# Fitting a minibinder to a phosphatidylethanolamine-binding protein

This site asks for two kinds of chemistry at once. Its strands offer backbone groups that need precisely placed hydrogen-bond partners, while its nonpolar side chains lie among charges that are costly to strip of water. The target is a phosphatidylethanolamine-binding protein from Rhabditida, and the binder is a 66-residue miniprotein. All the structures and binding changes here are computed predictions, not measurements.

Target sequence: MTLAVRNLKNAPRFNLKGADPESTFSMVMIDPDNLSRKNPSVAEWLHWLVANIPASNVIEGINGGQHQMAYGSPAPGPRTDLHRYVILMWEHQGRRINVPKPSSRAKFNVRQFMEKHNLGDPIAGNFFLAQHE

Starting binder: EYRVRPEGIIDRDGNLVPASDIDDETTPASERPASVDADGNLVLNIQLVSRAPAARRRMLDALLGR

In silico complex, binder last:
């Protein structure tokens, strides 16, 4: 299935099955292939960061929680080939985390983010590919 | 203008099931890696990975691997 970037003008919706309705979540959307997969000089590019999402808002899309980096739609550069757009979600074990707003989308370092907030490994994720035509 | 392509879905064991292994013609939209809703927005199907640490690590490596 091939989609146009217009289908990503608004933040993607998620159909997350099996989520505990009593939990809270955090999620990121990142591009590890910015500027390109071969030359990832500004990776990871942070497209979206939402902290402390109630489970009810995860099931029907991310419209709750604290949007510490507003959704920025994919816009891969010409002649940079396919970029991954990776979504990662963490479940909080009955606690809220304090996530400052990043000053930049560049060089996010998701592994450092996980360690800083004691999130452990993600409980869910997916990705899609996009490229400039 | 940009082209977007869902790559697959992560299963409960943390493995990427490639889109090439999923028959779009016989698979309901709710079970495909992605779909488009009535408003034209991308919808991604995401399955929770098991609590086994190896499964979650496999997912992370699959999504971020070079």
């Amino acid at each position: 299935m091939t989609l146009a970037v217009r289908n990503l003008k608004n933040a993607p919706r998620f159909n997350l099955k099996g989520a505990d309705p009593e939990s809270t979540f955090s999620m990121v959307m990142i591009d590890p292939d910015n500027l390109s997969r071969k030359n990832p000089s500004v990776a990871e590019w942070l497209h979206w960061l939402v902290a402390n999402i109630p489970a009810s808002n995860v099931i029907e899309g991310i419209n709750g929680g604290q949007h510490q980096m507003a959704y920025g739609s994919p816009a891969p550069g010409p002649r940079t080939d396919l970029h991954r757009y990776v979504i990662l979600m963490w479940e909080h074990q009955g606690r809220r985390i304090n996530v400052p707003k990043p000053s930049s989308r560049a060089k996010f370092n998701v592994r450092q983010f996980m360690e800083k907030h004691n999130l452990g490994d993600p409980i869910a994720g997916n990705f899609f590919l996009a490229q400039h035509e | 203008e940009y082209r977007v392509r869902p790559e697959g879905i992560i299963d409960r064991d943390g493995n990427l099931v490639p889109a090439s292994d999923i028959d779009d013609e016989t698979t309901p939209a709710s079970e495909r890696p992605a779909s488009v809703d009535a408003d034209g927005n991308l919808v991604l199907n995401i399955q929770l990975v098991s609590r086994a640490p190896a499964a979650r690590r496999r997912m992370l490596d699959a999504l971020l691997g070079r």

Each round mutates the reference, meaning the best binder so far.

## The helix and the pairing strands

Round 1 is Met59Leu, in the binder's second helix, where methionine lies against the target's Pro122, Ala124 and Gly125. Carrying it, the binder is predicted to interact more strongly than the starting design, and it becomes the reference. Leucine keeps Pro122 and Ala124 but lets go of Gly125. The contacts hardly explain the gain, though a less flexible side chain may cost less to order on this shallow patch.

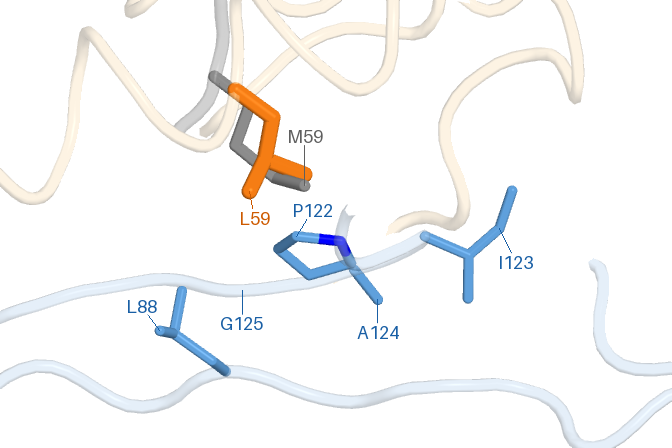
Met59Leu beside target Pro122, Ala124 and Gly125, with the old side chain gray, the new one orange and target residues blue. Only one of the repeated predictions is pictured each time, with dashes for its possible hydrogen bonds; only those that persist from model to model count as bonds in the text.

Round 2 is Leu42Trp/Leu48His. The binder's Leu42, on strand 5, touches target Leu3, Leu8, Pro12 and Phe128, and its loop residue Leu48 covers a patch including Leu16, Phe25 and Ile123. Once the pair is introduced, the modelled interaction weakens, so the reference stays. Tryptophan loses Pro12 and the backbone bond to target Asn7, while histidine gives up much of its patch and hydrogen-bonds to target Glu91. The bulky indole may disturb strand pairing, but either mutation could be responsible.

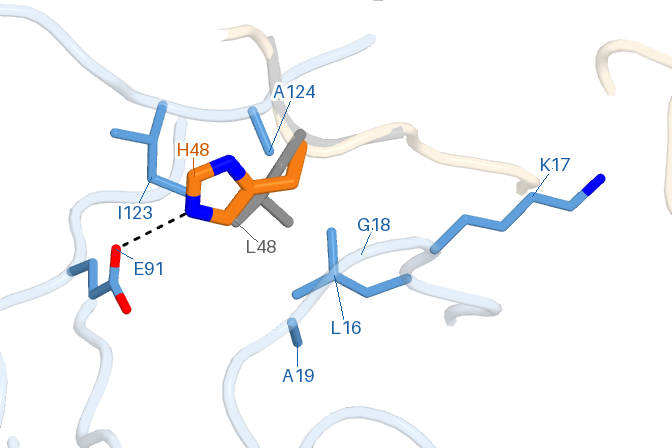
Leu48His with target Leu16, Gly18, Glu91 and Ile123.

Round 3 is Tyr2Gly/Leu63Trp. Tyr2, on the binder's first strand, rests on target Val5, Ala75, Pro76 and His132; the helical Leu63 sits on target Val86, Leu88 and Gly125 through Phe127. The predicted effect is to weaken binding, and both are dropped. Glycine offers only a backbone bond to Val5, and tryptophan loses Gly125 and the backbone bond to target Arg84. Lost packing at one end or crowding at the other would each account for it.

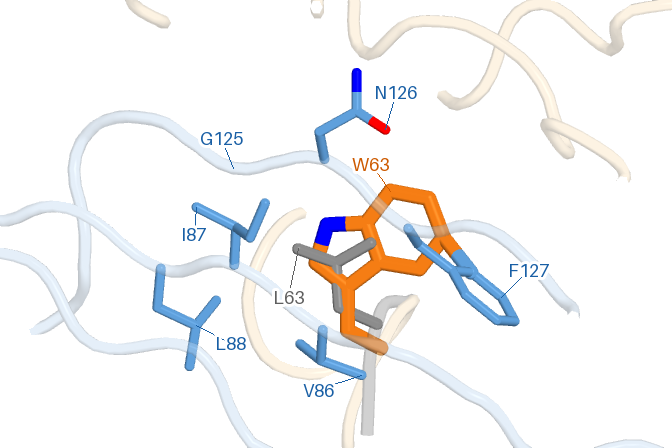
Leu63Trp with target Val86, Leu88, Gly125 and Phe127.

Round 4, Tyr2Asp/Val4Ile, replaces the same tyrosine and the binder's nearby valine, which touches target Leu3, Leu8 and Phe128. The pair is expected to leave affinity about intact and is not kept. Aspartate hydrogen-bonds to the backbone of target Val5 and Glu133, and isoleucine adds packing on target Ala4 and Val5. The aromatic ring appears dispensable, at least with these compensating contacts.

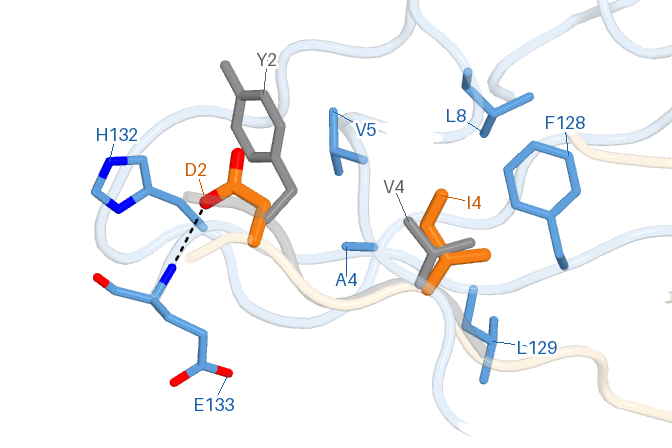
Tyr2Asp/Val4Ile with target Val5, Leu8, Phe128 and Glu133.

## The helix flanks and the chain ends

Round 5 is Tyr2Phe/Arg56Trp/Arg66His. Besides the tyrosine over target Pro76, it replaces the binder's helical Arg56, which hydrogen-bonds to the backbone of target Leu119 and Asp121, and its terminal Arg66, which forms a salt bridge with target Asp33. With all three, the computed interaction is far weaker than the reference's, and none is retained. Phenylalanine preserves the tyrosine's contacts, so suspicion falls on the others. Tryptophan trades the arginine's bonds for one to target Pro122 and new packing, while histidine reduces the salt bridge to a hydrogen bond.

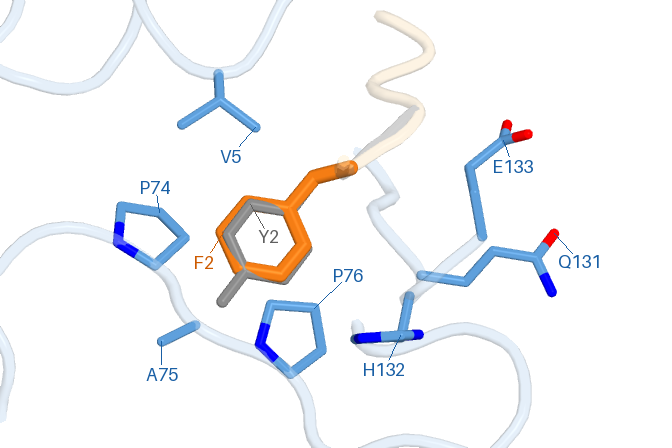
Tyr2Phe with target Val5, Ala75, Pro76 and His132.

Round 6 is Ala34Val/Arg56Ile. The binder's Ala34, on strand 4, only grazes target Met1, and Arg56 again starts out bonded to the target's Leu119–Asp121 loop. Once these are introduced, the predicted interaction weakens sharply, and they are discarded. Valine brushes target Leu3 and Phe128, while isoleucine packs on Pro122 through Ala124 with no hydrogen bonds. The loop's carbonyls and acidic side chain probably prefer a long, positively charged partner, although neither round changes position 56 alone.

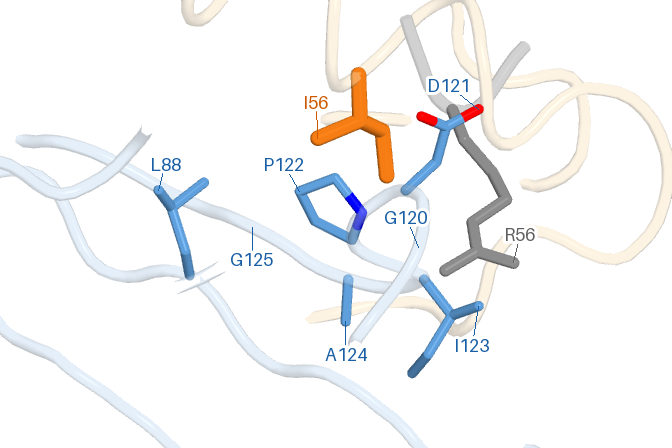
Arg56Ile with target Asp121, Pro122, Ile123 and Ala124.

Round 7 is Leu64Glu, late in the binder's helix, where leucine touches target Pro32 and Val86. What it does in the model is weaken binding, so leucine stays. Glutamate gains a salt bridge with target Arg111, but it loses the packing and comes close to target Glu44. One attractive charge apparently cannot pay for both.

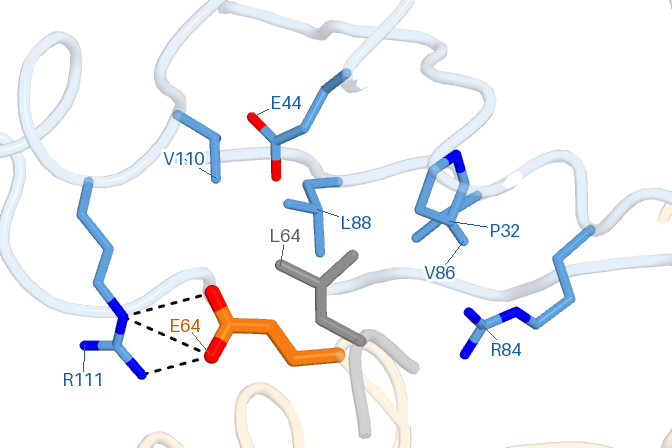
Leu64Glu with target Pro32, Glu44, Val86 and Arg111.

Round 8 is Tyr2Ile/Arg66Tyr. The binder's Tyr2 lies on target Val5 and Pro76, and its Arg66, although paired with target Asp33, sits close to the like charges of Arg37 and Arg84. These mutations are expected to raise affinity, and both enter the reference. Isoleucine packs on target Val5, Pro76 and Ala130. The new tyrosine keeps a backbone bond to Arg37 and lays its ring on target Phe127 and Leu129. Exchanging repulsion for packing plausibly helps, as may isoleucine's preference for strands, but the credit cannot be divided.

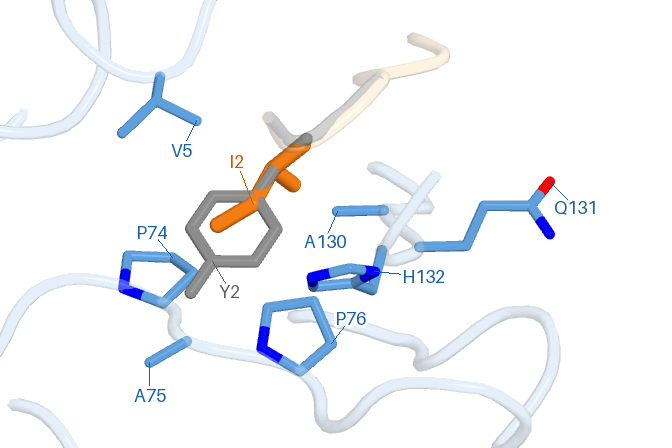
Tyr2Ile with target Val5, Pro76 and Ala130.

Round 9 is Glu1Met/Arg12Ala/Tyr66Arg. The binder's Glu1 pairs through its backbone with target Glu133 despite their like charges, Arg12 has no steady partner, and Tyr66 covers target Phe127 and Leu129. Carrying these changes, the binder is predicted to interact far more weakly, and the reference stands. Methionine keeps the pairing and alanine makes no lasting contact, while the restored arginine loses the ring's packing and approaches target Arg84. That fits a preference for tyrosine at 66, though the other mutations could contribute.

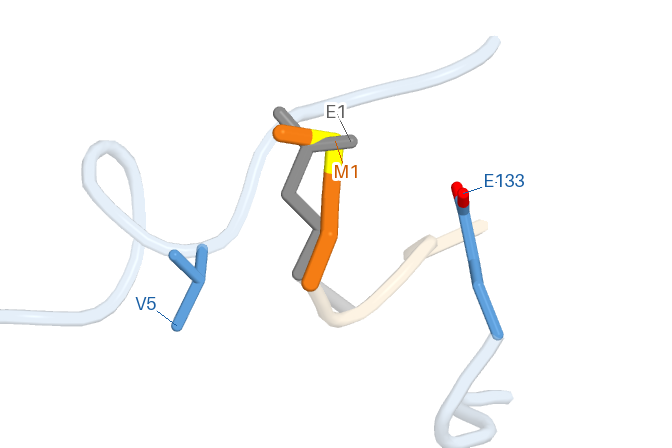
Glu1Met with target Val5 and Glu133.

## The loop after strand 5 and the hydrophobic middle

Round 10 is Leu48Ala, trimming the binder side chain that covers target Leu16, Gly18, Ala19, Phe25, Ile123 and Ala124. With alanine in place, the modelled interaction persists essentially unaltered, and the reference is unchanged. Only the Gly18 contact and the backbone bond to target Lys17 remain, while the binder's Arg51 gains a salt bridge with target Asp20. Leucine's broad packing seems replaceable, so its loss alone probably does not explain round 2.

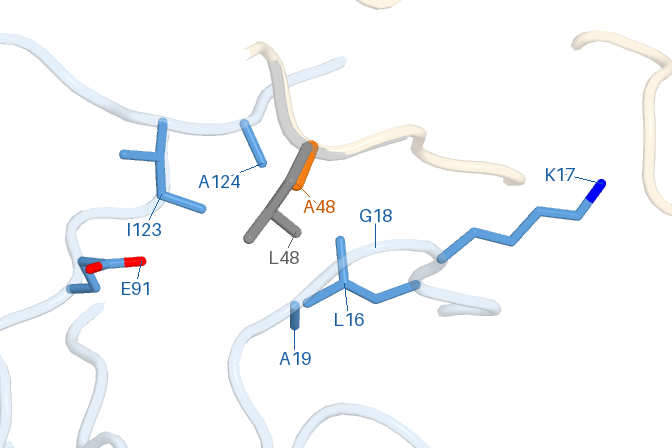
Leu48Ala with target Leu16, Lys17, Gly18 and Ile123.

Round 11 is Arg56Lys/Leu59Val. In the binder's helix, the arginine engages target Asp121 and Ile123, and the leucine rests on Pro122 and Ala124. Their predicted effect is to leave binding much as it is, and neither is adopted. Lysine lies along Asp121 through Ile123 without the backbone hydrogen bond, and valine only skims the surface. Length and positive charge may therefore matter more at 56 than that particular bond.

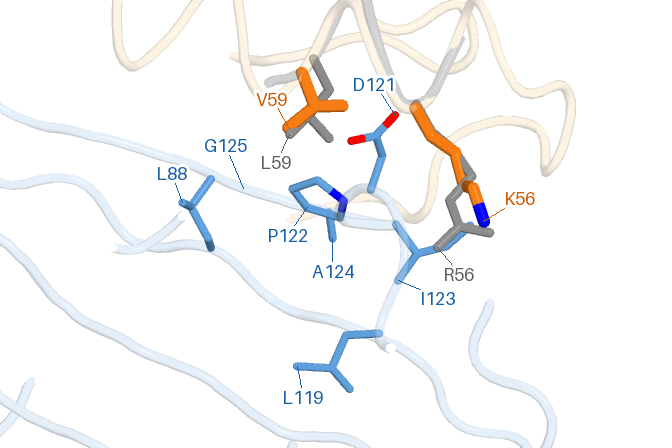
Arg56Lys/Leu59Val with target Asp121, Pro122, Ile123 and Ala124.

Round 12 is Pro6Leu/Glu25Pro/Leu44Met. The binder's Pro6 touches target Met1, Glu25 has no steady contact, and Leu44, on strand 5, packs on target Pro12, Phe14 and Phe128. The set is expected to raise affinity and becomes the reference. Leu6 pairs with the Met1 backbone and packs on Phe128, Met44 exchanges Pro12 for target Ile87 and Asn126, and Pro25 stays clear. Removing the proline at 6 frees a backbone NH, which likely extends the strand pairing, although no mutation is isolated.

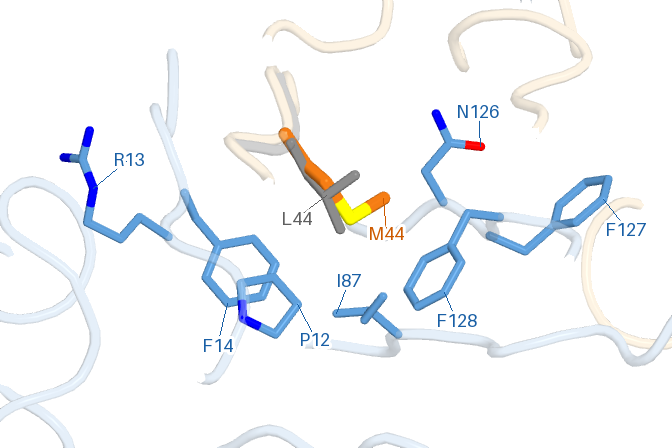
Leu44Met with target Phe14, Ile87, Asn126 and Phe128.

Round 13 is Leu6Met/Leu16Phe. The binder's Leu6 lies on target Phe128, and its Leu16 just reaches Asn126 and Phe127. Carrying both, the binder forms a computed interaction that roughly matches the reference's, and they are set aside. Each new side chain packs on Phe127, and methionine retains Phe128 and the backbone bond to target Met1. Position 6 may need only a free NH and a reasonably sized nonpolar group.

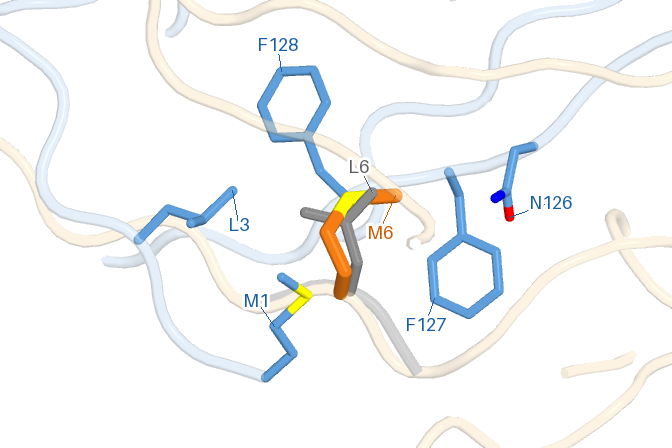
Leu6Met with target Met1, Phe127 and Phe128.

## Along the target's Pro122–Phe127 segment

Round 14 is Ile2Val/Glu31Gln/Leu63Pro. The binder's Ile2 pairs with target Val5 and touches Leu8, Glu31 grazes target Lys17, and Leu63 spans target Val86, Leu88 and Gly125 through Phe127. Once these are introduced, the predicted interaction weakens greatly, and all are dropped. Valine keeps the pairing and glutamine still grazes Lys17, but proline loses Leu88, Gly125 and Asn126. Since it also removes a helical NH, proline is the likeliest cause.

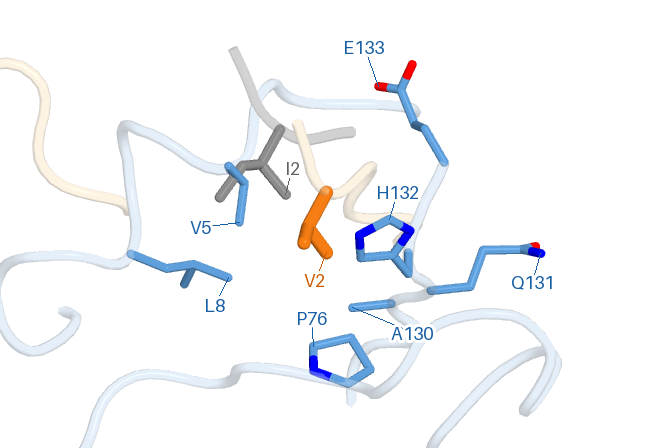
Ile2Val with target Val5, Leu8 and Pro76.

Round 15 is Ile46Thr/Arg51Leu. Ile46, on the binder's strand 5, packs on target Phe14, Leu16, Ala124 and Gly125, while its loop residue Arg51 forms a salt bridge with target Glu91. In the model they weaken binding severely, so the reference holds. Threonine packs only on Leu16 and loses the backbone bond to target Lys17, and leucine finds no steady partner. A hydroxyl in a nonpolar groove and a broken salt bridge could each be costly.

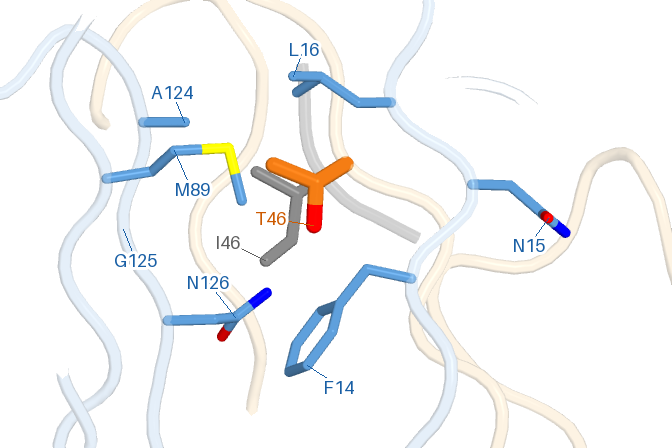
Ile46Thr with target Phe14, Leu16, Ala124 and Gly125.

Round 16 is Val43Glu/Leu59Phe. The binder's Val43 rests on target Arg13, and its Leu59 now covers target Pro122 through Gly125. The pair is expected to lower affinity greatly and is not kept. Glutamate gains a salt bridge with Arg13 and a hydrogen bond to target Asn15, whereas phenylalanine loses Pro122 and Ile123. The ring may be too bulky for the helix to seat, though glutamate is also a poorer strand former than valine.

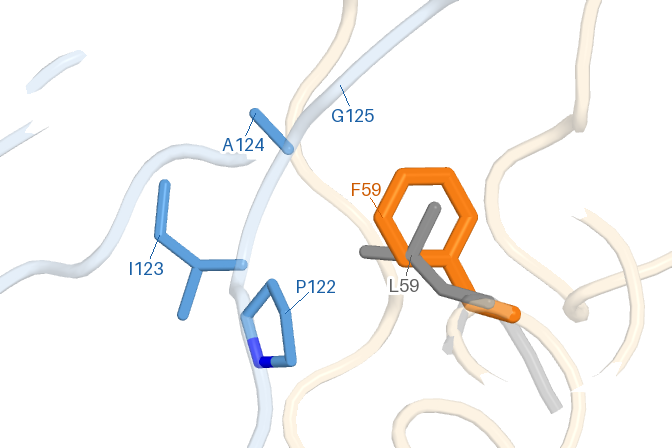
Leu59Phe with target Pro122, Ile123, Ala124 and Gly125.

## What the target asks of a binder

The best design is the reference from round 12, carrying Tyr2Ile/Pro6Leu/Glu25Pro/Leu44Met/Met59Leu/Arg66Tyr. Its interface is modelled with confidence, and it is predicted to bind far better than the start.

Final binder: EIRVRLEGIIDRDGNLVPASDIDDPTTPASERPASVDADGNLVMNIQLVSRAPAARRRLLDALLGY

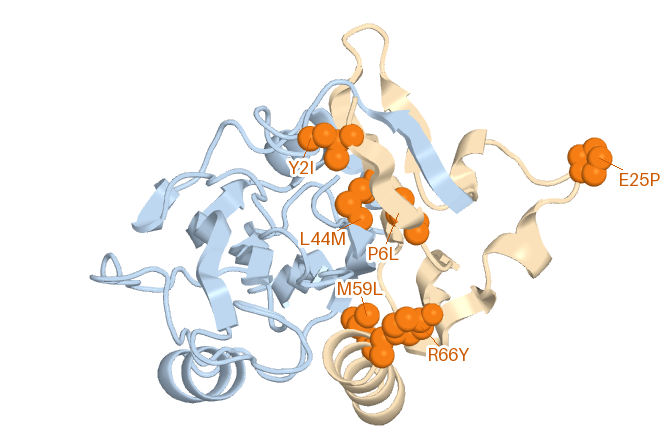
The final complex, with the target pale blue, the binder pale orange and side chains that differ from the start as orange spheres.

Since most rounds combine mutations, preferences at single positions are largely inferred. The predictions favor two well-paired binder strands, with residues 2 to 6 along the target's N-terminus and 42 to 46 along its Arg13–Lys17. Aliphatic side chains at 4, 6, 42 and 44 gather around target Phe128, and isoleucine at 46 sits between Phe14 and Ala124. Positions 2 and 48 appear more forgiving.

In the helix, they favor leucine at 59, 63 and 64, over the target's Pro122–Phe127 segment and near Val86. Around that core, they favor arginine at 51 for target Glu91, arginine or lysine at 56 for the Asp121 loop, and tyrosine at 66 on Phe127.

They argue against large aromatics at 42, 59 and 63, proline at 6 or 63, a polar residue at 46, a hydrophobic one at 51 or 56, an acid at 64 beside target Glu44, and arginine at 66 beside target Arg84.